Antibody Fv variants against a DM2 domain-containing protein

The target is a DM2 domain-containing protein from Pseudomonadota.

Target sequence: MATKTTEKKAAAPKSAPKKETATKAASGTKPNALQQPLKPSPELAAIVGDNPLPRGEVVSKVWEHIKKHNLQNPENKREILADDKLKKIFGKDKCSMFEMNKHLAAHLKS

Starting Fv, numbered sequentially along each chain: VH: EVQLVESGGGLVQPGGSLRLSCAASGFTFSKSWMNWVRQAPGKGLEWVGQILDKANNYTTHYAESVKGRFTISRDDSKNSLYLQMNSLKTEDTAVYYCARESPANLGLYYWGQGTTVTVSS VL: DIVMTQTPLSLSVTPGQPASISCKSSQSLFGLYGDQVLNWVLQKPGQSPQRLIYEVSKRASGVPDRFSGSGSGTDFTLKISRVEAEDVGVYYCMQKGETSTFGQGTKLEIK

In silico complex, binder last:
Amino acid sequence: MATKTTEKKAAAPKSAPKKETATKAASGTKPNALQQPLKPSPELAAIVGDNPLPRGEVVSKVWEHIKKHNLQNPENKREILADDKLKKIFGKDKCSMFEMNKHLAAHLKS
Amino acid sequence: EVQLVESGGGLVQPGGSLRLSCAASGFTFSKSWMNWVRQAPGKGLEWVGQILDKANNYTTHYAESVKGRFTISRDDSKNSLYLQMNSLKTEDTAVYYCARESPANLGLYYWGQGTTVTVSS
Amino acid sequence: DIVMTQTPLSLSVTPGQPASISCKSSQSLFGLYGDQVLNWVLQKPGQSPQRLIYEVSKRASGVPDRFSGSGSGTDFTLKISRVEAEDVGVYYCMQKGETSTFGQGTKLEIK
């Protein structure tokens, strides 16, 4: 049984820099802000979690919460009726979906 | 039975002003959100702006192309919607429609017949 | 700011055949307003516009069930299962957020 001389070339991987440095472009353009992960406040994190998220994803998760808990006013679908979690973000019992987006922006920092 | 009747269109020179009216009947005007939409000759529809109801503080929103030149207002006691157009340009030439939106039923679900505005030298 | 792009811009259909119109938004409508702001409007020749579909998929009163809307996010579709002669006109998609924008329109003709 000819075996295997296992002198297999275990070429150890060369120690090239593995991590390409994806330096974030210091772009002043507004479109990049929608992709930039932002840290939720503690109040917002109760809905969307603690991990930084792009603004669009935060708004999507808040809409999932609103739909799941039936928080739109049936007589005025642009009005959000705050539950206990959303009250901590709005600072009041209700607001429009347009005003809500302003409140969400204020709860996203970095 | 629902009616929206636009009026006040006409010929005006560039830089001029014009005020359009929309008379409403057959529904509770004061609880409706009202919109202006225009259509240039041979072109598609372009949203101009909206005005919300009293419960929403009569908030207005405008298309960027008209912001600063056009003003939407309403008089709930007269069931009337208005569009004040200032600093008119030739590209404002269009048929102007008023349209009703219900807060409970998002979208423009009833439209008037339109009034024609021509901006030309 | 939200651009609505329709394809095709013109459509010629044999009566009884299906038709499909695409509408794409430049930003996710779900990530702004939860989609519910997407509408379809029909303008028949010589008439004022009329509502066809609202909230993506809900037919307006009097709209036949051969019309259906679908989609989410950036991609929305209007389908007509069997085109009839009275369906001729220009179809617009529209987002009705804080500000609103129409697509360019799709002219439907019978061939």

All the structures and binding effects described here are computed predictions, not measurements.

The first variant puts methionine in place of light Glu98, in CDR-L3, and predicted binding is essentially unchanged. Either side chain rests against target Phe98, which suggests that this contact does not need a negative charge. The pose shifts and light Gln36 leaves target Trp63. The starting design remains the incumbent.

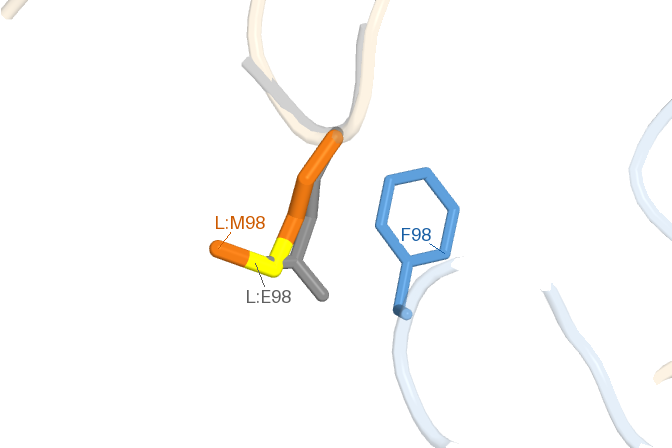
Methionine in place of light Glu98 beside target Phe98, with the old side chain in gray, the new one in orange and the target in blue. Throughout, dashed lines are the polar contacts of just the one model drawn; the description keeps to bonds found in a majority of the models.

Phenylalanine in place of light Tyr33 in CDR-L1, together with arginine in place of light Glu55 in CDR-L2, gives a large predicted loss. In the incumbent, the tyrosine lies against target Met97 and Phe98, and the glutamate forms a salt bridge with target Lys77. The variant cannot be placed reliably, so its contacts are unknown. Repulsion between arginine and that lysine is plausible, but cannot be separated from removal of the tyrosine hydroxyl.

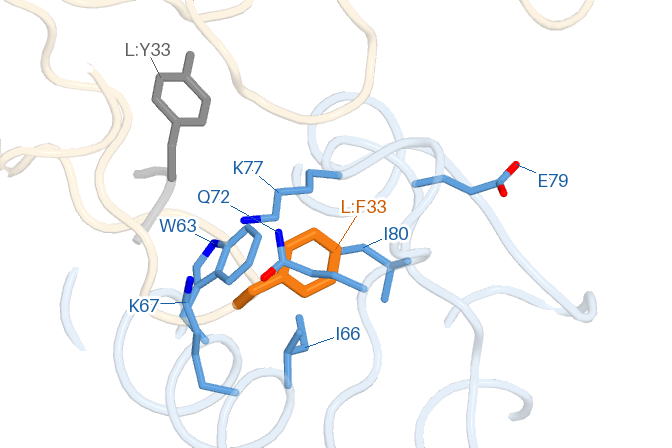
Phenylalanine in place of light Tyr33, overlaid on the incumbent's pose, with target residues including Trp63, Lys67 and Lys77.

With glutamate in place of heavy Leu106 in CDR-H3 and aspartate in place of light Glu55, the modelled interface deteriorates. Again no dependable pose emerges. Acids might seem suited to target Lys77 and Arg78, but the leucine offers both a nonpolar surface to lean on, and the shorter aspartate may not reach far enough to keep the salt bridge.

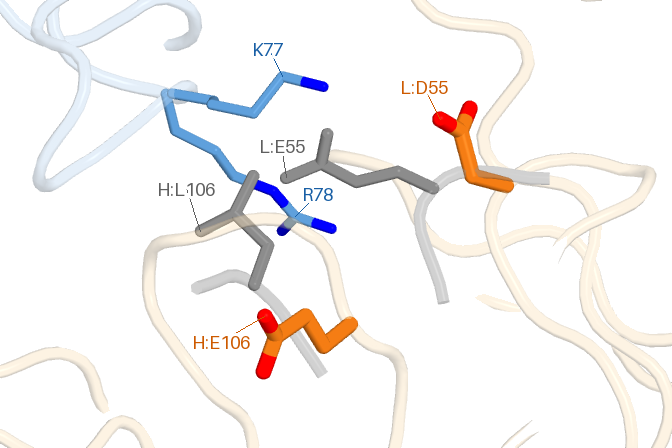
Glutamate in place of heavy Leu106 and aspartate in place of light Glu55, with target Lys77 and Arg78.

A CDR-L3 variant with tyrosine in place of light Gly97 and glutamine in place of light Glu98 is disfavored by the calculation. Where glycine only grazes the target, tyrosine meets target Arg78 and Met97 and makes a backbone hydrogen bond to the arginine. The glutamine, however, keeps little contact with target Phe98. As the pose shifts, new hydrogen bonds form elsewhere, but light Gln36 loses target Trp63 and Lys67, and light Lys96 loses its backbone bond to target Arg78. The added contacts apparently do not repay the displaced ones.

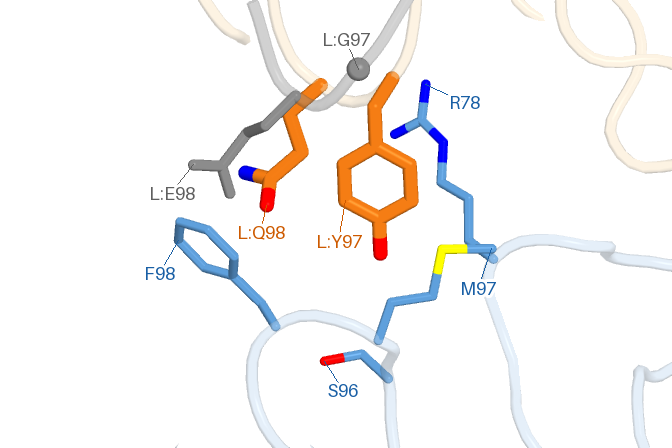
Tyrosine in place of light Gly97 and glutamine in place of light Glu98, with target Arg78, Met97 and Phe98.

Glutamine in place of light Gly31, in CDR-L1, is predicted to boost binding. The glycine hardly engages the target helix carrying Gly56, Val59 and Ser60. Glutamine settles against target Gly56 and hydrogen-bonds to its backbone, while its own backbone bonds to target Trp63. A helical glycine leaves the main chain accessible, which probably suits a long side chain ending in an amide. The pose adjusts, adding hydrogen bonds from heavy Gln50 to target Arg78 and from the light Gly34 backbone to target Lys67, at the cost of some packing on target Trp63, Glu64 and Glu75. This variant becomes the incumbent.

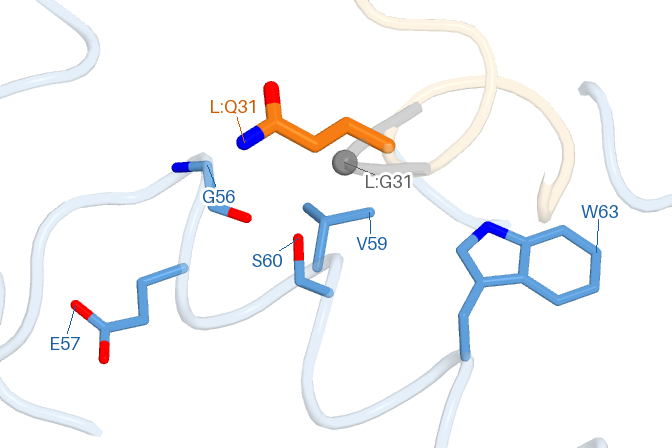
Glutamine in place of light Gly31, with target Gly56, Val59, Ser60 and Trp63.

Methionine in place of light Tyr33 brings a predicted loss. The aromatic ring covers target Met97 and Phe98, whereas methionine only brushes target Trp63 and Met97. The binder also shifts, so that light Gln31 loses its hydrogen bonds and light Phe30 comes off target Trp63. A broad, rigid ring seems both to fill this hydrophobic patch and to position the rest of CDR-L1.

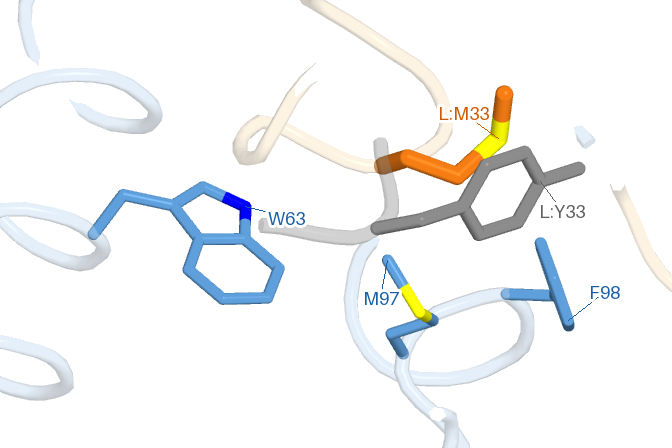
Methionine in place of light Tyr33, with target Trp63, Met97 and Phe98.

The next variant has methionine in place of light Gly97, and the calculation strongly disfavors it. The backbone hydrogen bond to target Arg78 survives, and the side chain adds packing against target Arg78 and Met97, so the contacts do not explain the result. The loop may need glycine's small size or backbone freedom.

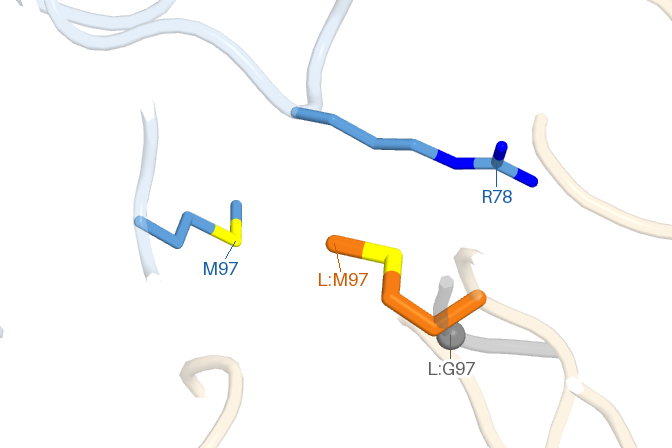
Methionine in place of light Gly97, with target Arg78 and Met97.

With serine in place of heavy Leu52 in CDR-H2 and asparagine in place of light Gln36 in CDR-L1, the modelled interface improves. The leucine is only marginally in touch with target Arg78, and serine makes no lasting contact. The incumbent's glutamine hydrogen-bonds to target Gln72, while the shorter asparagine bonds to target Lys67 as well. Heavy Ala104 regains target Glu75 and light Phe30 regains target Glu64, although heavy Trp33 leaves target Asn76, and heavy Gln50 and light Gly97 stop bonding to target Arg78. A better-fitting amide is a reasonable explanation, but neither substitution is tested alone. Both are carried forward.

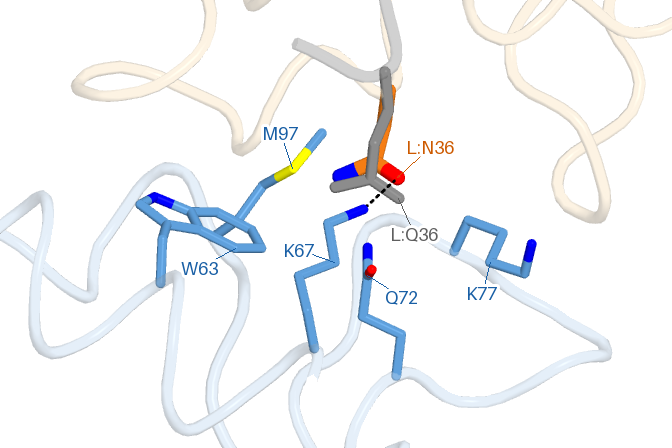
Asparagine in place of light Gln36, with target residues including Trp63, Lys67 and Gln72.

Asparagine in place of light Phe30, in CDR-L1, is predicted to diminish binding. The phenyl ring spans target Ser60, Trp63 and Glu64 along the helix, while asparagine offers just a hydrogen bond to the serine. In the shifted pose, light Leu32 gains a backbone bond to target Asn101, but light Gln31 and Gly34 lose theirs to target Trp63 and Lys67. This helix face appears to prefer broad packing to a small polar contact.

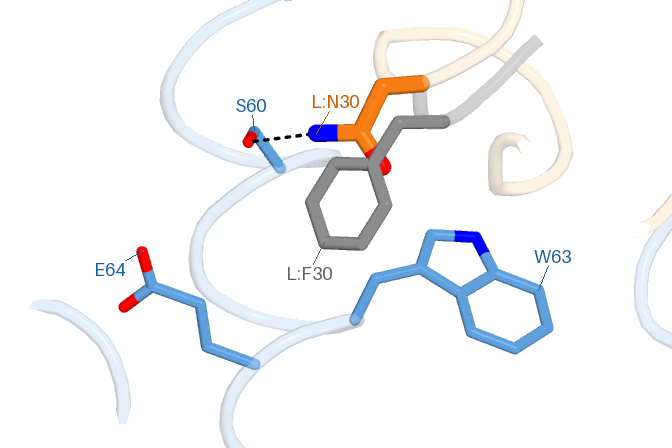
Asparagine in place of light Phe30, with target Ser60, Trp63 and Glu64.

Combining alanine in place of heavy Pro103 in CDR-H3 with proline in place of light Gly34 in CDR-L1 produces a large predicted loss. Alanine preserves both the packing against target Asn76 and the main-chain hydrogen bond with target Lys77. The new proline touches target Trp63 and Met97 but gives up glycine's backbone bond to target Lys67. Light Asn36 also lets go of that lysine, and light Gln31 loses its bond to target Trp63. Proline's constrained backbone is the likelier cause, though the pairing leaves this unproven.

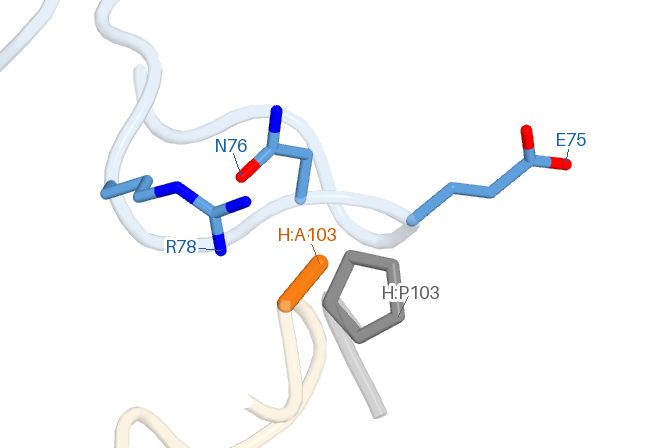
Alanine in place of heavy Pro103, with target Glu75, Asn76 and Arg78.

Threonine in place of light Lys96 and arginine in place of light Glu98, both in CDR-L3, yield a predicted gain. The lysine holds a positive charge close to target Arg78, whereas neutral threonine makes a backbone hydrogen bond to it. Arginine lies against target Phe98 as the glutamate does, and heavy Asn56 picks up a hydrogen bond to target Asn76. Relief of charge repulsion may account for the gain, but the individual contributions are unresolved. The incumbent now includes both substitutions.

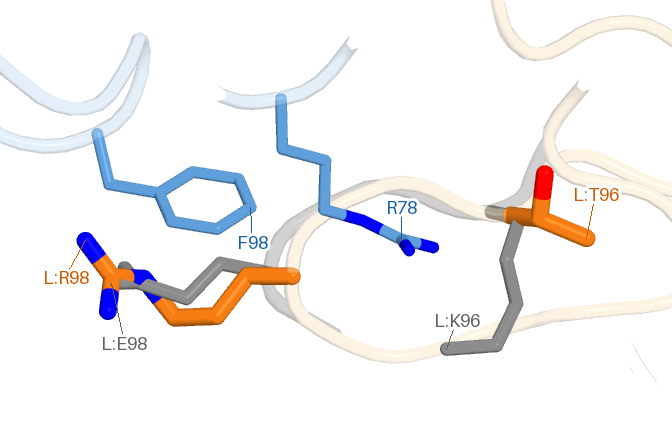
Threonine in place of light Lys96 and arginine in place of light Glu98, with target Arg78 and Phe98.

When the binder carries asparagine in place of light Gly34 and glutamate in place of light Arg98, the modelled interface deteriorates sharply. Asparagine trades the backbone bond to target Lys67 for contact with target Trp63, and in the altered pose light Phe30 loses its hold on that tryptophan. Glutamate still meets target Phe98, but heavy Asn56 no longer bonds to target Asn76. Crowding within CDR-L1 would fit this result and the earlier proline variant, although the charge reversal may also contribute.

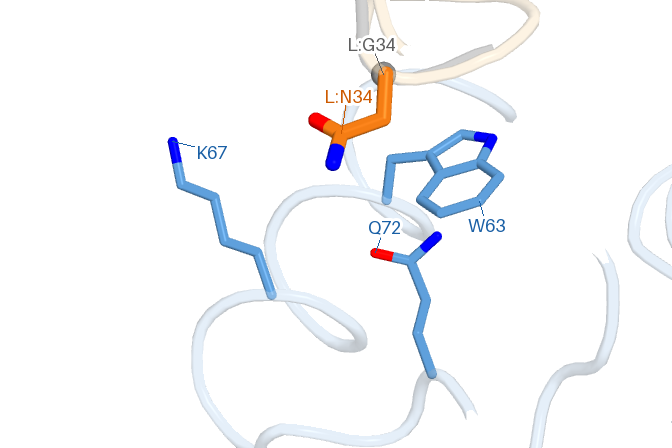
Asparagine in place of light Gly34, with target Trp63, Lys67 and Gln72.

Leucine in place of light Gly97 is predicted to diminish binding greatly. Unlike the glycine, which here only skims the target, leucine presses against target Met97 and Phe98 and makes a backbone bond to target Arg78. Yet the pose moves, and light Phe30 and Gln31 lose their backbone bonds to target Trp63. Taken with the tyrosine and methionine variants, this suggests that bulk here costs more than its local packing returns.

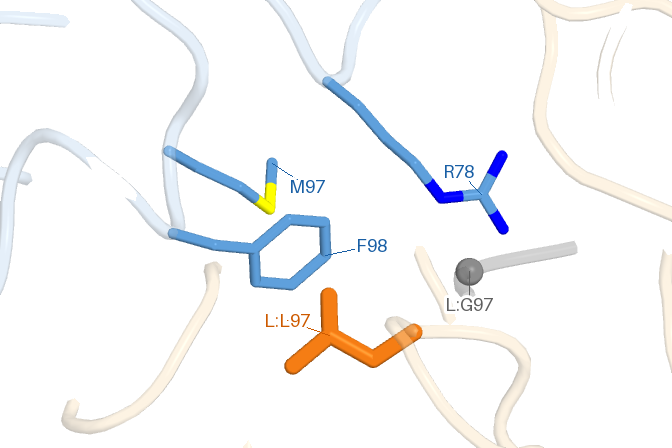
Leucine in place of light Gly97, with target Arg78, Met97 and Phe98.

A variant with leucine in place of light Phe30 and tryptophan in place of light Tyr33 is strongly disfavored by the calculation. Leucine scarcely reaches the helix that phenylalanine covers, while tryptophan retains the contacts with target Met97 and Phe98. Hydrogen bonds from light Gln31 to target Trp63, light Asn36 to target Lys67 and heavy Asn56 to target Asn76 disappear. The lost phenyl packing probably matters, though the larger tryptophan could also disturb the loop.

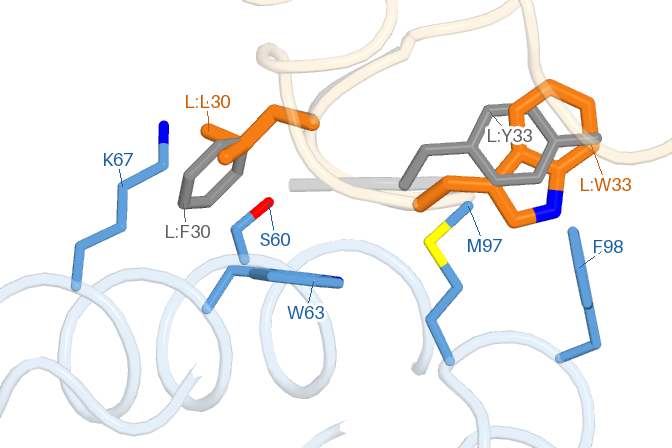
Leucine in place of light Phe30 and tryptophan in place of light Tyr33, with target Ser60, Trp63, Met97 and Phe98.

The best design overall carries heavy Ser52 and light Gln31, Asn36, Thr96 and Arg98. It shows a large predicted gain over the start, and its interface is modelled with confidence.

Final sequence: VH: EVQLVESGGGLVQPGGSLRLSCAASGFTFSKSWMNWVRQAPGKGLEWVGQISDKANNYTTHYAESVKGRFTISRDDSKNSLYLQMNSLKTEDTAVYYCARESPANLGLYYWGQGTTVTVSS VL: DIVMTQTPLSLSVTPGQPASISCKSSQSLFQLYGDNVLNWVLQKPGQSPQRLIYEVSKRASGVPDRFSGSGSGTDFTLKISRVEAEDVGVYYCMQTGRTSTFGQGTKLEIK

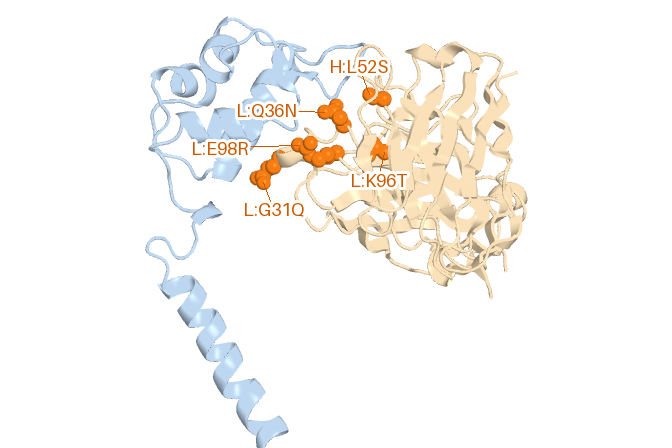
The whole final complex, with the target in pale blue, the binder in pale orange and the side chains that differ from the start as orange spheres.

Against this target, the predictions favor a CDR-L1 that combines aromatic packing with well-placed amides. That means phenylalanine at light 30 over target Ser60, Trp63 and Glu64, glutamine at light 31 reaching the backbone of target Gly56, and tyrosine at light 33 over target Met97 and Phe98. Asparagine at light 36, facing target Lys67, is favored in combination with serine at heavy 52.

Around the target's basic loop, the favored design pairs light Glu55 with target Lys77 and heavy Glu101 with target Arg78, with packing from heavy Trp33, Pro103, Ala104 and Leu106, although none of these is varied alone. It has neutral threonine at light 96 together with arginine at light 98, a position where several long side chains can lie against target Phe98. The calculations argue against bulk at light 97 and against losing the aromatic rings at light 30 and 33. On the weaker evidence of paired substitutions, they also discourage replacing light Gly34 or facing target Lys77 and Arg78 with positive charge at light 55 or 96.